User: This site on a Cupin 2 conserved barrel domain-containing protein is chemically awkward: acidic side chains and glycine-rich loops surround only a few hydrophobic residues. How does a 66-residue minibinder hold such a polar surface?

Target: MDERDRRAAGPTYPYWVLERGLQGLTTMRRAELDGFVSRTLGGRAAPSAVLDVPGDFQNVSFVHLPVGWVGEWHESPYPQWVVALEGRWFIEPQDGTRVEMGPGDLHWGGDQGTDDVGGGKGHRSGQLGDGPCLLMMVQRTR

Starting binder: QSIDLDRAPNYTPEQRREFRPRLERMREVLRRAIQDLEEAGELDPDKPSTAQRNLIRVNAALRAID

Predicted complex (target, then binder):
């Protein structure tokens, strides 16, 4: 009587993957965090839905982008999670699919070892709007 | 292996064979991106998009290895 139900309903969270596409240009691909499982984090705390992300994340940086800041073509320096905490900014990969992000928006910076298409490697980015942008970067340096 | 389009005139014969299909796929992605911008009314005749600029570079690299 055991029927495997693959429709486990849990939370999901959308994000972007900045990566070298199969065609060789960097791109922003839409993805979702999923696979949260219920467990107790400690003590008598009520269970919560938890998703563990594998890897050695040894460095956390908080990056302040002033109004008018421009990130000319460059690669993400490490495989890294980046979340916008305040303000707005954009990423433009080599394929031209610009993505604008603001507070709560998340992406994985996976554009290392990319082609130099004459204008540069990786992606371009910049601050948007009338206030500065604050980012948190969680970097896998190994 | 990363490609440097600016070096296309100096690719070895092996590099030309390896990189040409990758350059052709890049061209198709960029053509599609430009078409999408055109259909959305987002092409600016006075300010080339990233896709348009990169298509020019890819086409120049393909011409250099023909």
């Amino acid at each position: 009587m055991d029927e495997r139900d693959r429709r486990a309903a849990g939370p999901t969270y959308p994000y972007w993957v900045l990566e070298r596409g199969l065609q060789g240009l960097t791109t922003m691909r839409r993805a979702e965090l999923d696979g949260f499982v219920s467990r107790t984090l400690g003590g008598r705390a009520a269970p919560s839905a938890v998703l563990d992300v594998p890897g050695d994340f040894q460095n956390v940086s908080f990056v302040h982008l002033p109004v008018g800041w421009v990130g000319e073509w460059h690669e993400s320096p490490y495989p890294q999670w980046v979340v916008a905490l305040e303000g707005r900014w954009f990423i433009e990969p080599q394929d031209g699919t610009r993505v604008e992000m603001g507070p709560g928006d998340l992406h994985w910076g996976g554009d290392q070892g990319t082609d130099d298409v004459g204008g540069g490697k990786g992606h371009r980015s910049g601050q948007l709007g009338d206030g500065p942008c604050l980012l948190m970067m969680v970097q896998r340096t190994r | 292996q990363s490609i440097d389009l600016d070096r296309a005139p100096n690719y070895t014969p092996e590099q030309r064979r390896e990189f040409r299909p990758r350059l052709e796929r890049m061209r198709e992605v960029l053509r599609r991106a430009i078409q999408d911008l055109e259909e959305a009314g987002e092409l600016d005749p006075d300010k080339p998009s990233t896709a348009q600029r990169n298509l020019i570079r890819v086409n120049a690299a393909l011409r250099a290895i023909d």

Expert: The structures and every effect on binding here are computed by a prediction model, not measured. The binder's N-terminal loop runs along target Gly113 to Val117. Its first helix covers target Gln23 to Leu25, and its second reaches target Trp73, Glu92 and Gln94. This design is the template until a variant outperforms it.

User: So if I introduce L5W and L30S, does predicted binding go down?

Expert: Yes, it is predicted to drop sharply. Binder Leu5 pairs its backbone with target Asp116 and rests on target Val117, while binder Leu30 lies against target Leu25 and Asp95. Tryptophan may crowd the loop and serine may leave a gap, but the variant cannot be placed reliably, so neither can be singled out.

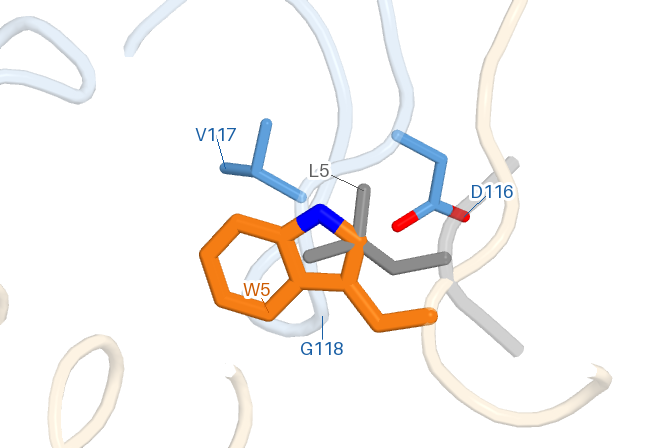
L5W near target Asp116, Val117 and Gly118, with the old side chain gray, the new one orange and target residues blue. In every panel, a dashed line is a polar contact in that particular model; the text goes by what most predictions agree on, which may be fewer bonds.

User: Is R22P with N54F a predicted gain of affinity?

Expert: No, computed affinity falls greatly, and no dependable binding mode emerges. Proline cannot form binder Arg22's salt bridge to target Asp115 and may distort the first helix. On the second helix, phenylalanine cannot replace binder Asn54's hydrogen bond to the target Gln94 backbone.

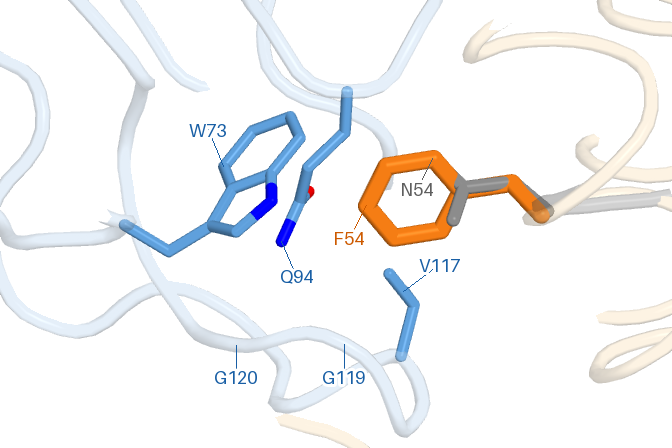
N54F overlaid on the template's pose, near target Trp73, Gln94 and Val117.

User: Say whether I3H with D4N hurts or helps modelled binding.

Expert: It hurts badly in the model. Binder Ile3 leans on target Asp115 and bonds through its backbone to target Asp115 and Asp116. Neutralizing binder Asp4 could ease repulsion from that same Asp116, but losing isoleucine's fit may cost more. The variant's position is too uncertain to tell.

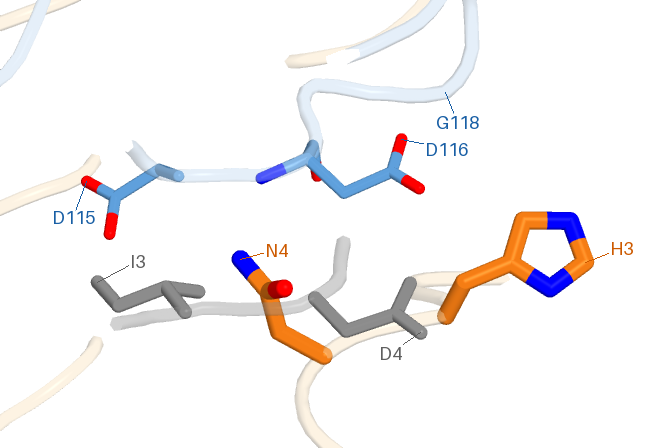
I3H and D4N overlaid on the template's pose, near target Asp115 and Asp116.

User: Is predicted binding enhanced by the S2N, L37Q variant?

Expert: Yes, predicted binding is enhanced, and this becomes the template. Binder Ser2 hydrogen-bonds to the backbone of target Gly113 and Thr114, whereas asparagine only brushes that region. On the first helix, Gln37 grazes target Gly96, where leucine has no lasting contact. These light touches do not explain the gain.

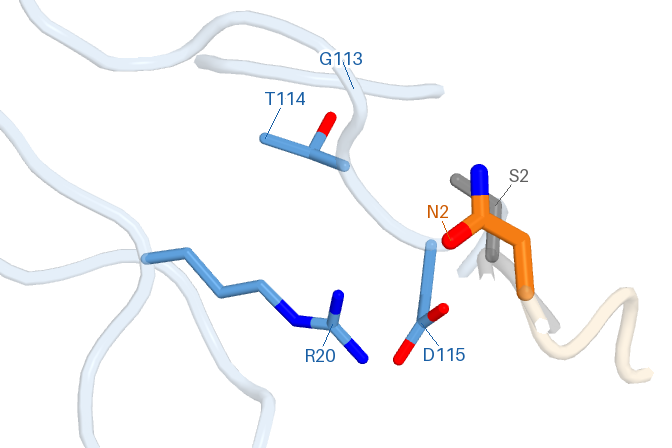
S2N beside target Arg20, Gly113, Thr114 and Asp115.

User: If I introduce L5I and A33E, does computed binding go down?

Expert: Yes, computed binding drops. Binder Ile5 still meets target Val117, but the backbone bond to target Asp116 is absent here. Binder Ala33 skims target Asp95, and its replacement lies on target Gly96. Putting glutamate beside that acidic loop may be unfavorable.

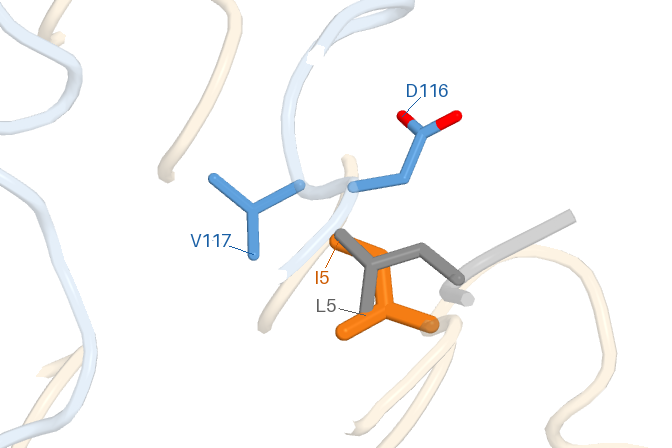
L5I beside target Asp116 and Val117.

User: Are L30R, Q37E and R57F together expected to raise affinity?

Expert: No, expected affinity is much lower, with no trustworthy placement. Arginine brings charge to where binder Leu30 covers target Leu25, glutamate adds an acid near target Gly96, and phenylalanine replaces binder Arg57 against target Gly118. Any of these could contribute.

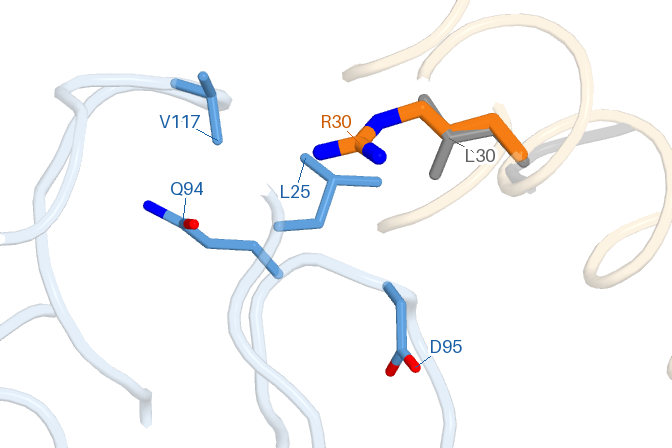
L30R overlaid on the template's pose, near target Leu25, Gln94 and Asp95.

User: Say whether R22K with A33E hurts or helps in the prediction.

Expert: It hurts predicted binding severely, leaving the new contacts unresolved. Lysine keeps binder Arg22's charge but may not reproduce its salt bridge to target Asp115. Binder Glu33 now appears in two weaker variants, which casts suspicion on it without isolating it.

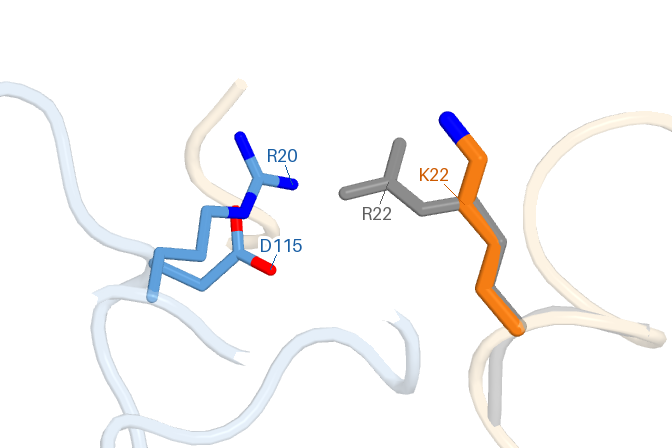
R22K overlaid on the template's pose, near target Arg20 and Asp115.

User: Is modelled binding enhanced by L30Y with N54R?

Expert: No, modelled binding is diminished. Binder Tyr30 keeps leucine's partners and bonds to the target Gln94 backbone. Binder Arg54 gives up asparagine's bond to that backbone, reaching target Gly118's instead and resting on target Trp73. Despite new contacts elsewhere, binder Ile3 loses its hold on target Asp115 and Asp116, suggesting that the larger side chains shift the binder.

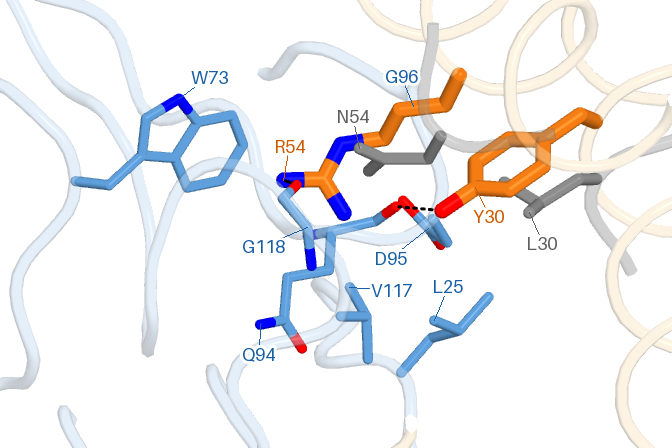
L30Y and N54R among target Leu25, Trp73, Gln94, Asp95 and Gly118.

User: So if I introduce R25L and M26R, is binding expected to go down?

Expert: Yes, a steep drop is expected. Binder Leu25 stays against target Gln23 but lacks arginine's hydrogen bond. Binder Met26 nestles against target Gly24, Leu25 and Asp115; arginine there forms a salt bridge to that aspartate and bonds to the target Gln23 backbone. Yet binder Ile3 loses its packing and its bond to target Asp116, which may outweigh the new polar contacts.

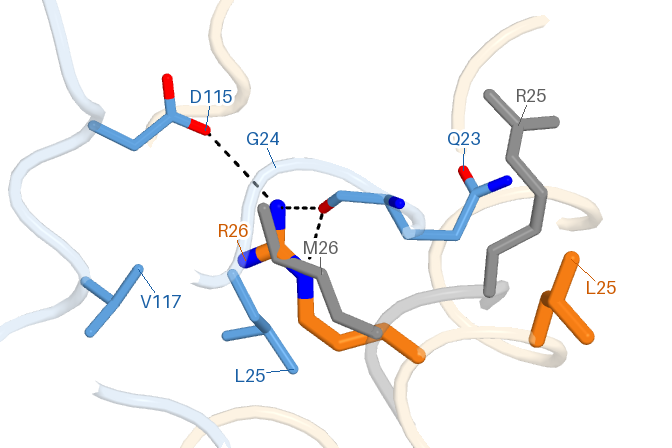
M26R and R25L near target Gln23, Gly24, Leu25 and Asp115.

User: Is N2V with A51G a computed gain of affinity?

Expert: No, it reduces computed affinity. Binder Val2, like asparagine, only skims target Gly113 to Asp115, and binder Gly51 loses alanine's faint touch on target Asp95. The contacts explain little, though glycine may loosen the second helix.

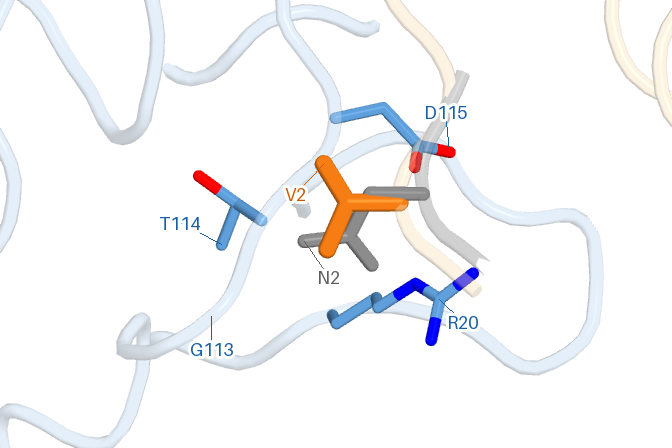
N2V beside target Arg20, Gly113, Thr114 and Asp115.

User: Say whether I3R with T50A hurts or helps predicted binding.

Expert: It hurts greatly, with no reliable complex predicted. Binder Thr50 fits against target Trp73, Glu92 and Gly96 and hydrogen-bonds to the glutamate. Alanine is smaller and has no hydroxyl, while arginine replaces binder Ile3's compact surface against target Asp115. Two separate anchors may be weakened at once.

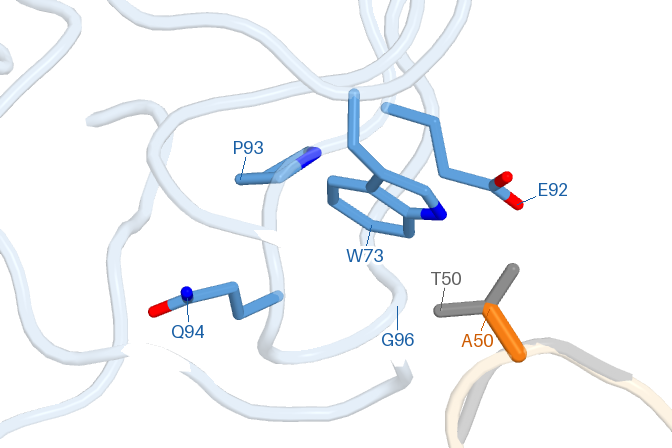
T50A overlaid on the template's pose, near target Trp73, Glu92 and Gly96.

User: Is computed binding enhanced by the D4P, R25Q, Q37E variant?

Expert: No, computed binding is diminished. Binder Pro4 loses aspartate's contact with target Asp116, and binder Ile3 and Leu5 lose their backbone bonds to it, perhaps because proline reshapes the loop. Binder Gln25 scarcely reaches target Gln23, arginine's hydrogen-bond partner, while binder Glu37 grazes target Gly96 as glutamine does.

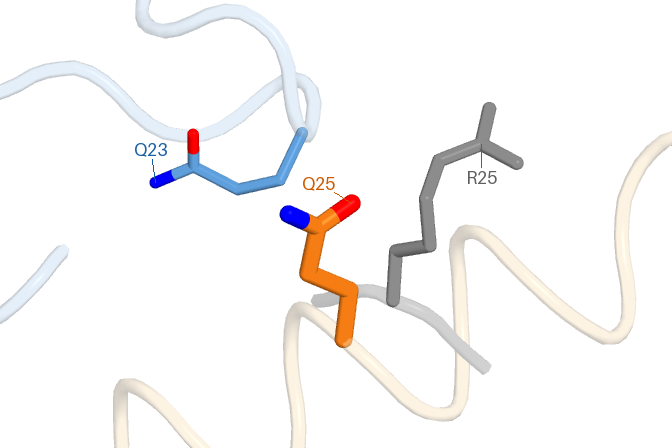
R25Q beside target Gln23.

User: If I introduce I3S and L30I, does modelled binding go down?

Expert: Yes, it drops heavily in the model, which settles on no convincing arrangement. Serine removes most of binder Ile3's nonpolar surface. Isoleucine is hydrophobic like binder Leu30 but branches nearer the backbone, so it may fit target Leu25 differently. Their effects cannot be separated.

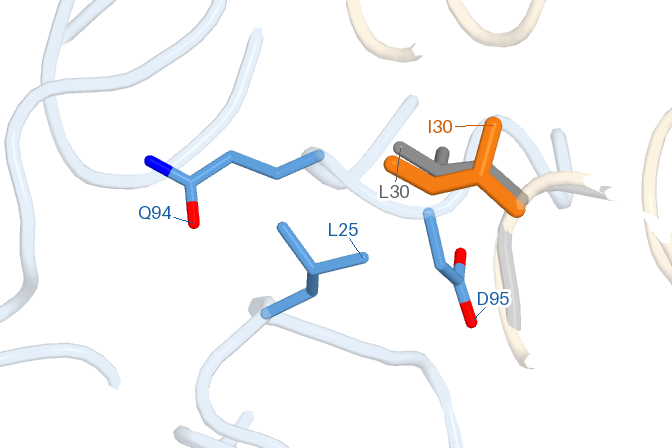
L30I overlaid on the template's pose, near target Leu25, Gln94 and Asp95.

User: Do L5I, A33R and R57Q give a predicted gain of affinity?

Expert: Yes, predicted affinity improves, and this becomes the template. Binder Arg33 hydrogen-bonds to the target Gly96 backbone, which alanine's side chain cannot do, and its charge plausibly suits nearby target Asp95. Binder Ile5 keeps both of leucine's contacts this time, and binder Gln57 rests on target Gly118 as arginine does.

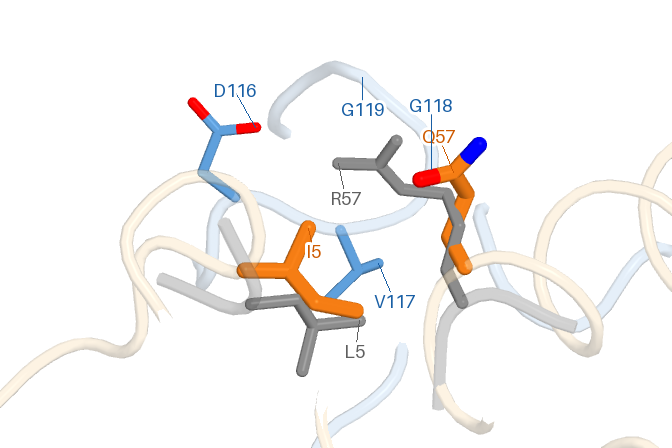
L5I and R57Q along target Asp116 to Gly119.

User: Say whether R33A with Q57R hurts or helps computed binding.

Expert: It hurts computed binding. Binder Ala33 loses the bond to target Gly96, while either residue at binder position 57 meets target Gly118. A new bond from binder Asn2 to target Arg20 apparently does not compensate. The contacts point to Arg33 as the useful residue, though two positions change.

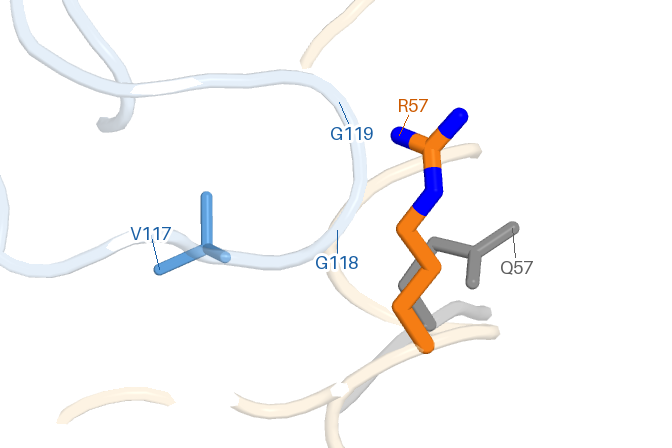
Q57R beside target Val117, Gly118 and Gly119.

User: Is predicted binding enhanced by I5A with Q57R?

Expert: Yes, it is enhanced in the prediction, and both substitutions are kept. Binder Ala5 retains the backbone bond to target Asp116 and the contact with target Val117. Binder Arg57 now stretches along target Val117 to Gly119 and bonds to the Gly118 backbone, while binder Arg25 regains its bond to target Gln23. Alanine may make room for Arg57, which reaches less of this loop alongside Ile5.

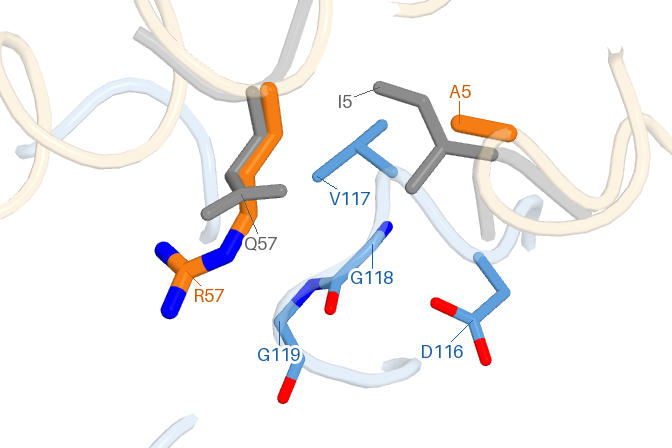
I5A and Q57R along target Asp116 to Gly119.

User: Which design comes out best overall?

Expert: That variant, which is predicted to bind far better than the start and differs from it by S2N, L5A, A33R and L37Q.

Its sequence: QNIDADRAPNYTPEQRREFRPRLERMREVLRRRIQDQEEAGELDPDKPSTAQRNLIRVNAALRAID

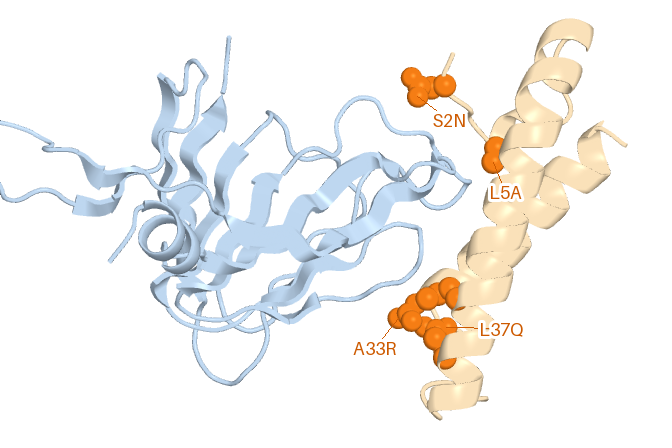
The final complex, with the target pale blue, the binder pale orange and side chains that differ from the start as orange spheres.

User: What does this target want from a binder?

Expert: The predictions favor a loop whose backbone pairs with target Asp116 through binder positions 3 and 5, with isoleucine at 3 and alanine sufficing at 5. They favor hydrophobic binder Met26, Val29 and Leu30 over target Leu25.

Around that patch, they favor polar side chains with definite partners: binder Arg22 with target Asp115, binder Arg25 with target Gln23, and binder Thr50 with target Glu92. Binder Arg33, Asn54 and Arg57 bond to the target backbone at Gly96, Gln94 and Gly118, respectively.

They disfavor variants that replace binder Ile3 or Leu30, put glutamate at 33 or 37, or put proline at 4 or 22. Because the substitutions come in groups, these individual preferences are inferences. The recurring caution is that variants gaining contacts while loosening the binder loop's hold on target Asp115 and Asp116 are predicted to bind less well.